Engineer: The target is the NUMOD4 domain-containing protein from Paenibacillus ehimensis: MNGENEIWRDIRGFENKYQISSYGRVRRIEGYDQVRRKSGLLFLRPRKGRVLKGCKHTGGYLTVQLGRGGRRYIHRLVAEAFIPNPLGKPSVNHKDGCKENNSVENLEWATYSENQLHAKETGLTPLGEAHPQSKLSNIDVQFIREHYRPFDPVLGAKALGNRFGVAKSIISRIANGTRRVRA

The starting minibinder is: MKKGPREYYLNYDPEEKLYYLFDEDGDLLGIFPTKKSAKEFFEKIKEQYENPDDVELYIQIFKPQ

A model of the two together, with the target as the first chain:
């Protein structure tokens, strides 16, 4: 989905309480929670709406705390809400290798074998961390910056990533360094 | 002094072996190596409330799925 507008859907099991967006944001909906006091009486506690912050897992994935419902992976919430899974695949893959990019167009259902193959091809572990064993020389970095062409079959991020043995997201960061905070 | 009721969540990650303390807004307040250290920190939070009996802690286990 090449959407310019953010779409929100209820998170399954949290209808009218938590929603997930096509951009990977989670919000709590204003309303009331029923709370049983120690006396046994029911009390309606007001709940303010807000967009929730995420919390990064050690593997680099973003998570969110859904109150008593516990902690959830944001990329899975997006895929479950927006991407059909007729084959029942168990995991969700980030197409660009950037685990913070939870936009629906960057996500796909995958098997463990498909995720492991994708991580090997992009220079990432199954946990989403970049391996330090793939070092680019100064000459390599200069080549990438001078010749990178988006979506080009020879000079694009995928092709250059394959050529230099690094994830395509690393190529993109190198090529776009003047438009982002330098790493 | 703060007023309740308020809920807090101590989420244990068995893979990392770390405890994550969240407030009811979902904001991370701290990460702790033991349940004891997390609960000690939570006791300091309770001291900020007029009625600590209105402040609850839910202990949870993070499931990857």
């Amino acid at each position: 989905m090449n959407g310019e507008n953010e779409i929100w859907r209820d998170i399954r099991g949290f209808e009218n309480k938590y929603q997930i967006s096509s951009y990977g944001r989670v919000r709590r909906i204003e309303g009331y929670d029923q709370v049983r006091r120690k006396s046994g009486l029911l009390f309606l506690r007001p709940r303010k709406g807000r967009v929730l912050k995420g919390c990064k897992h050690t593997g680099g994935y973003l998570t969110v705390q859904l109150g008593r419902g516990g902690r959830r992976y944001i990329h899975r919430l997006v895929a479950e809400a927006f991407i059909p899974n007729p084959l029942g695949k168990p995991s969700v893959n980030h197409k660009d290798g950037c685990k913070e990019n939870n936009s629906v167009e960057n996500l796909e259902w995958a098997t463990y074998s498909e995720n492991q193959l994708h991580a090997k091809e992009t220079g990432l572990t199954p946990l989403g961390e970049a391996h330090p064993q793939s070092k680019l020389s100064n000459i390599d970095v200069q080549f990438i910056r001078e010749h990178y062409r988006p979506f080009d079959p020879v000079l694009g991020a995928k092709a250059l990533g394959n050529r230099f043995g690094v994830a395509k997201s690393i190529i993109s960061r190198i090529a776009n360094g003047t438009r982002r905070v330098r790493a | 002094m703060k007023k309740g009721p308020r809920e807090y969540y101590l989420n244990y990650d068995p893979e990392e072996k770390l405890y994550y303390l969240f407030d009811e807004d979902g904001d991370l307040l701290g990460i702790f190596p033991t349940k004891k250290s997390a609960k000690e920190f939570f006791e300091k939070i309770k001291e900020q409330y007029e009625n600590p009996d209105d402040v609850e802690l839910y202990i949870q286990i993070f499931k990857p799925q």

Analyst: Every structure and outcome here comes from a prediction model, with no binding measured.

Engineer: Imagine the starting binder with E7->R and Y58->R. How would its affinity compare?

Analyst: Predicted affinity is lower. Binder E7 forms salt bridges with target R45 and R68, whereas R7 only grazes them. Binder Y58 hydrogen-bonds to R68, but R58 sets a positive charge beside it. Both strand mutations probably clash with this basic patch, so the start remains the running best.

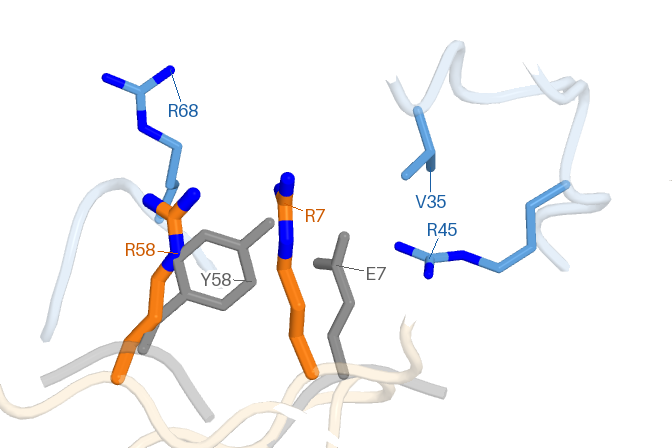
E7->R and Y58->R near target V35, R45 and R68, with old side chains gray, new ones orange and target residues blue. Each close-up shows one of several predicted models, with close polar atoms joined by dashes; some don't hold up in repeat predictions, and the text doesn't count them.

Engineer: What do D27->L and F62->I do to the strength of the complex?

Analyst: They are predicted to weaken it greatly, leaving no reliable pose. In the running best, loop residue D27 pairs with target R50, and F62 rests against target H57, T63, R71 and Y73. Leucine cannot form that salt bridge and isoleucine lacks the broad ring, so either could be responsible.

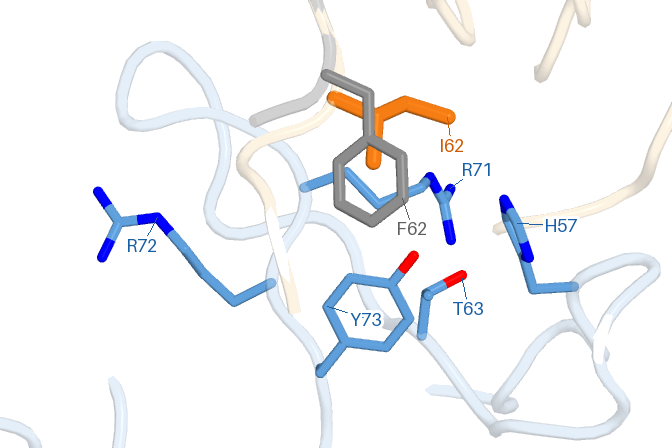
F62->I with target H57, T63, R71, R72 and Y73.

Engineer: Does binding rise after F22->L and F62->N?

Analyst: No, predicted binding falls. Binder F22, on the second strand, touches target C55, Q65 and R71; leucine reaches only Q65. N62 makes no stable contact. Binder P64 picks up target H57 and T63, but that apparently cannot replace two aromatic rings.

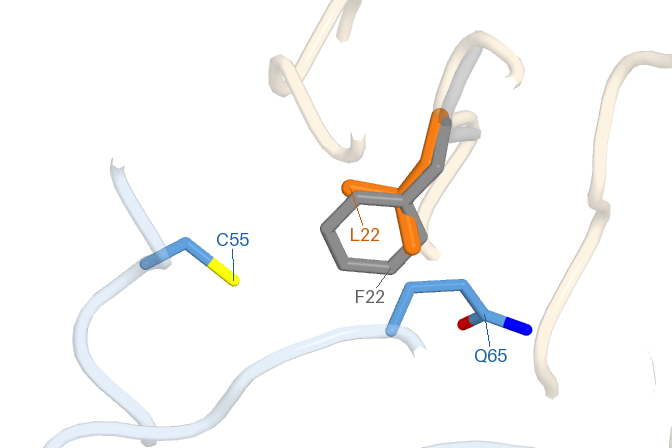
F22->L near target C55 and Q65, with the old binder overlaid on the new pose.

Engineer: Does the mutant with F22->W and D53->E enhance binding?

Analyst: No, it sharply reduces modelled binding. W22 keeps target C55 and Q65 but loses R71. The binder shifts, separating its N11 from R71 and breaking its Y58 hydrogen bond to target R68. Binder loop position 53 has no lasting contact either way, and the blame cannot be assigned to one mutation.

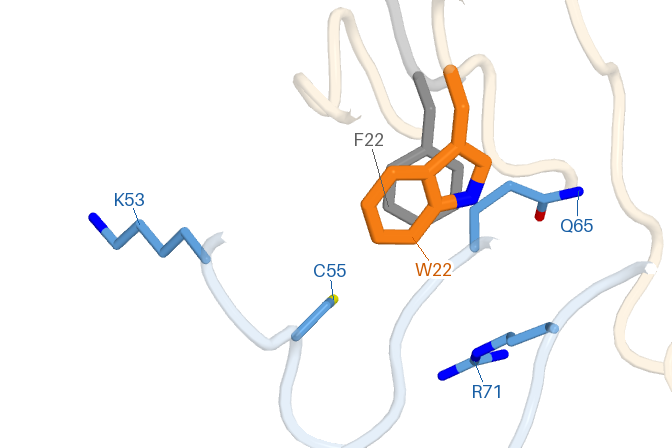
F22->W with target K53, C55, Q65 and R71.

Engineer: Do E16->K and F62->L leave affinity intact?

Analyst: No, predicted affinity drops steeply, and the model cannot place the binder confidently. Loop residue E16 hydrogen-bonds to target T58, including its backbone. Lysine reverses the charge and may break those bonds, while leucine removes the ring at 62.

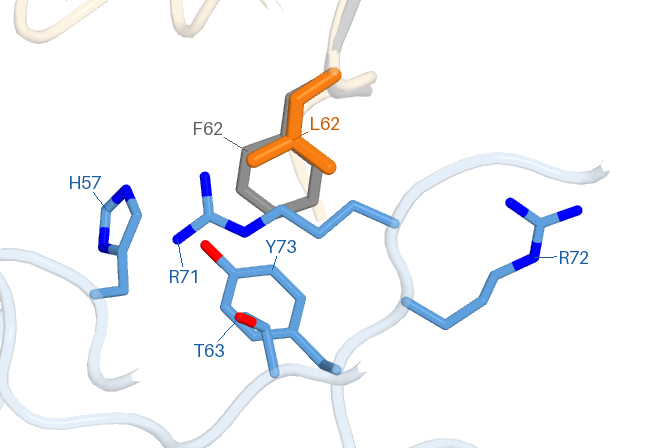
F62->L overlaid on the earlier pose, with target H57, T63, R71, R72 and Y73.

Engineer: Is binding diminished with E7->Q, F22->M and L28->Y?

Analyst: Yes, in the prediction. Q7 hydrogen-bonds to target R68 but gives up both salt bridges, and M22 retains only target Q65. Binder loop residue Y28 meets target C55 more fully than leucine does. However, the pose moves, bringing binder R6 near the similarly charged target R45.

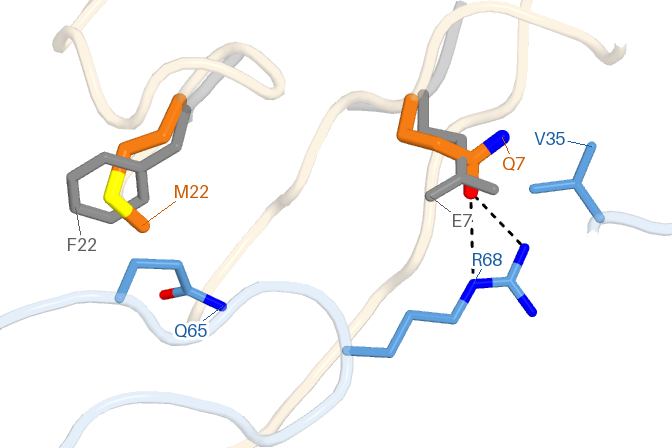
F22->M and E7->Q near target V35, Q65 and R68, with the old binder overlaid on the new pose.

Engineer: Suppose the running best takes Y20->M and F22->W. How does affinity compare?

Analyst: Predicted affinity is higher, making this the running best. On the second strand, M20 keeps target R71 but releases C55, while W22 spreads over target G54, C55 and Q65. The binder repositions, and its P5 gains target V35 and F43. Tryptophan's larger face may suit this patch, though its earlier showing suggests that context matters.

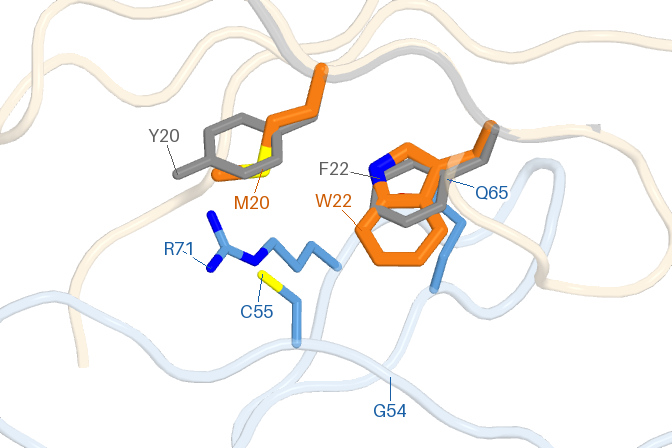
F22->W and Y20->M near target G54, C55, Q65 and R71, with the old binder overlaid on the new pose.

Engineer: What do Y12->T, E15->N and W22->E do to the complex?

Analyst: They greatly weaken the modelled complex, and no dependable pose emerges. Binder Y12 has no persistent target contact, while loop residue E15 hydrogen-bonds to target H57. Putting a charge where W22 covers uncharged residues is plausibly costly, though that mutation is not isolated.

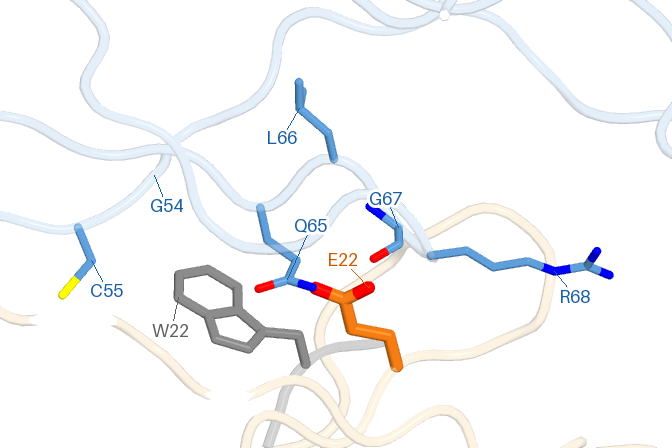
W22->E overlaid on the earlier pose, with target G54, C55, Q65 and their neighbors.

Engineer: Does binding rise after M20->Y, N51->E and Q60->N?

Analyst: Yes, predicted binding rises, and this becomes the running best. The restored Y20 regains target C55, and W22 adds a hydrogen bond to target Q65. Binder loop position 51 stays out of steady contact. The shorter N60, on the fourth strand, loses glutamine's hydrogen bonds to Q65 and the target backbone at G67 and R68, so those seem dispensable here.

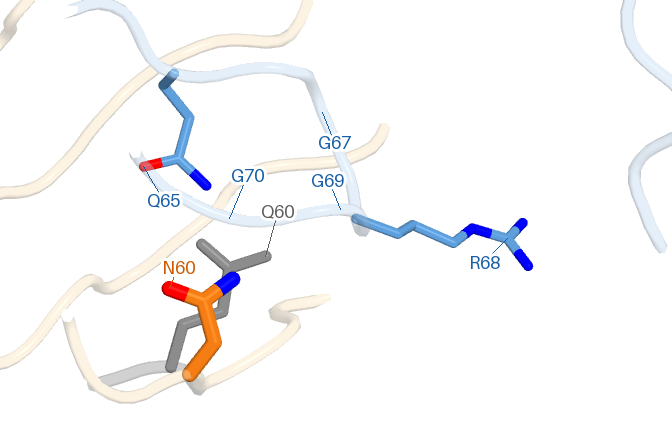
Q60->N beside target Q65, G67, R68, G69 and G70.

Engineer: Do Y20->R, E24->K and P64->V enhance binding?

Analyst: No, expected binding is much reduced, with no trustworthy pose. Binder Y20 lies against target C55 and R71, loop residue E24 pairs with target R45, and P64 touches target Y73. Two new positive charges facing arginines probably repel, and valine may loosen the loop.

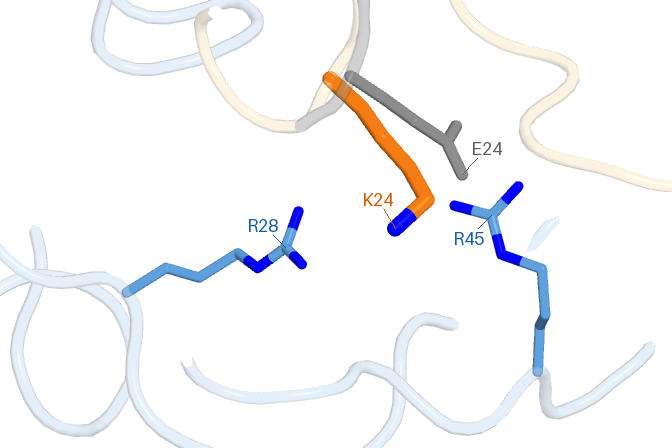
E24->K overlaid on the earlier pose, with target R28 and R45.

Engineer: Is affinity intact after D25->N, D54->N and F62->M?

Analyst: No, computed affinity drops heavily. In the binder's loops, D25 forms a salt bridge with target R28, and D54 with target R37. Neither asparagine holds a contact, suggesting that the charges matter. M62 keeps target H57, R71 and Y73 but loses T63, and the shifted pose pulls binder P5 from target V35 and F43.

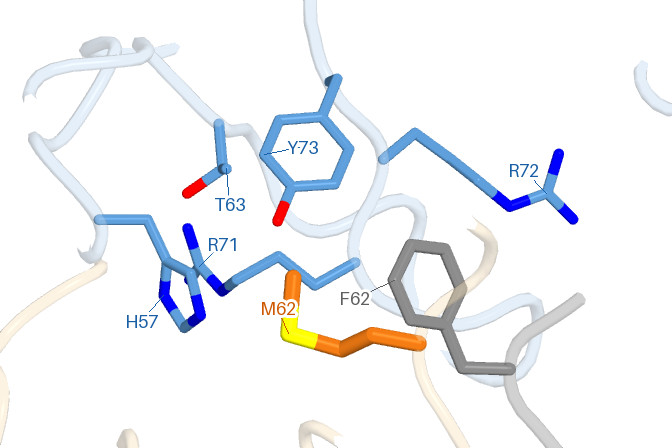
F62->M with target H57, T63, R71, R72 and Y73.

Engineer: Is binding diminished by D13->S, D53->E and D54->E?

Analyst: No, it is predicted to be enhanced, giving a new running best. S13, on the first strand, surrenders a hydrogen bond to target H57 and a salt bridge to R71, but binder E16 now pairs with R71. E53 loses aspartate's salt bridge to target K38. E54 lies along target R37 and K38, keeping a hydrogen bond to the K38 backbone, while binder E51 takes over the salt bridge to R37. Nearby acids seem to compensate, though the contacts do not fully explain the gain.

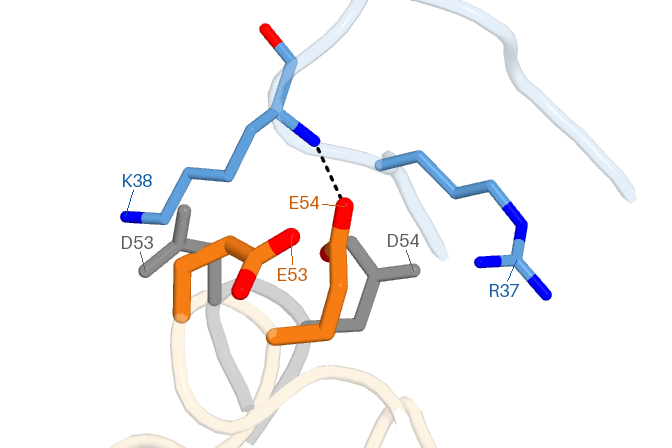
D54->E and D53->E beside target R37 and K38.

Engineer: How would affinity compare with D27->Q, E54->Q and Y58->R?

Analyst: Predicted affinity is far lower, and the binder's placement is uncertain. The glutamines remove negative charge beside target R50, R37 and K38, while arginine replaces the tyrosine that hydrogen-bonds to target R68. All three likely worsen the charge match.

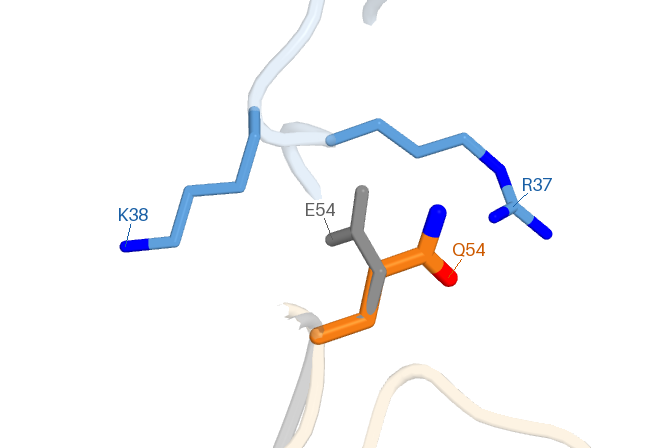
E54->Q overlaid on the earlier pose, with target R37 and K38.

Engineer: What do P5->D, N11->Y and F62->I do to the complex?

Analyst: They weaken it severely in the model, which finds no convincing pose. Binder loop residue P5 nestles against target V35, R37 and F43, a partly hydrophobic spot that may not suit aspartate. Tyrosine adds bulk where strand residue N11 meets target R71, and the ring at 62 is gone again.

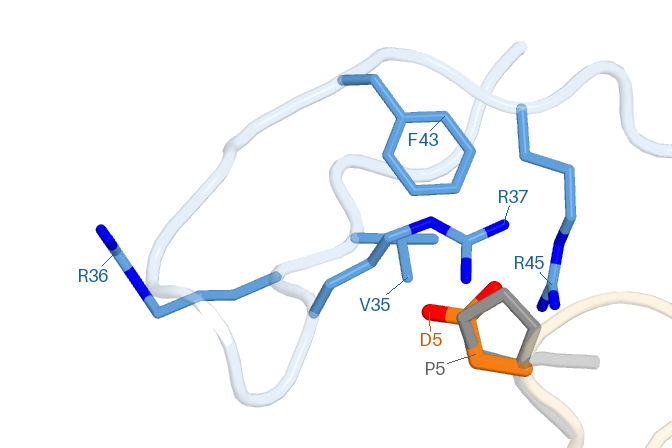
P5->D overlaid on the earlier pose, with target V35, R36, R37, F43 and R45.

Engineer: Does binding rise after R6->I and F62->G?

Analyst: No, predicted binding falls sharply. I6, on the first strand, removes a positive charge near target R45, which ought to help. But glycine abandons the contacts of F62 with target H57, T63, R71, R72 and Y73, and binder Y58 loses its hydrogen bond to target R68. The missing ring is the likelier cause.

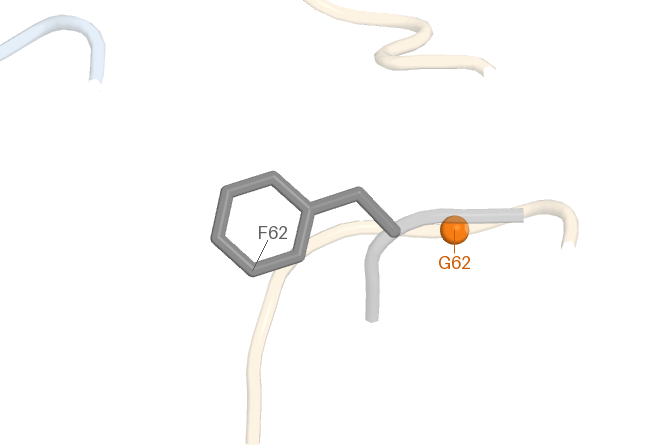
F62->G with the old binder overlaid on the new pose and no target residue close enough to draw.

Engineer: Which design is best overall?

Analyst: The one carrying D13->S, F22->W, N51->E, D53->E, D54->E and Q60->N. It has a confidently modelled interface and is predicted to bind far better than the start: MKKGPREYYLNYSPEEKLYYLWDEDGDLLGIFPTKKSAKEFFEKIKEQYEEPEEVELYINIFKPQ

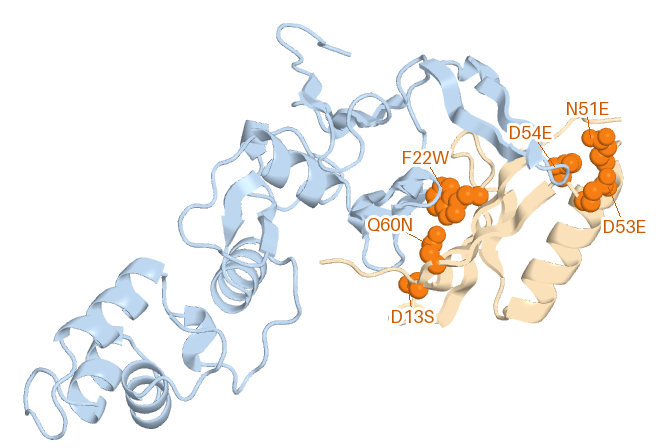
The final complex, with the target pale blue, the binder pale orange and side chains differing from the start as orange spheres.

Engineer: What does this target want from a binder?

Analyst: The predictions favor rings surrounded by acids. Binder Y20 and W22 cover the area around target C55, F62 lies against H57, T63 and R71 through Y73, Y58 meets R68, and P5 fits by V35 and F43. Acids at binder positions 7, 16, 24, 25, 27, 51, 54 and 56 face the target's arginines and K38, while D13 and Q60 appear replaceable.

The predictions disfavor adding positive charge, neutralizing several of those acids, or putting nonaromatic residues at 22 or 62. Every mutant combines mutations, so the preference at any single position remains an inference.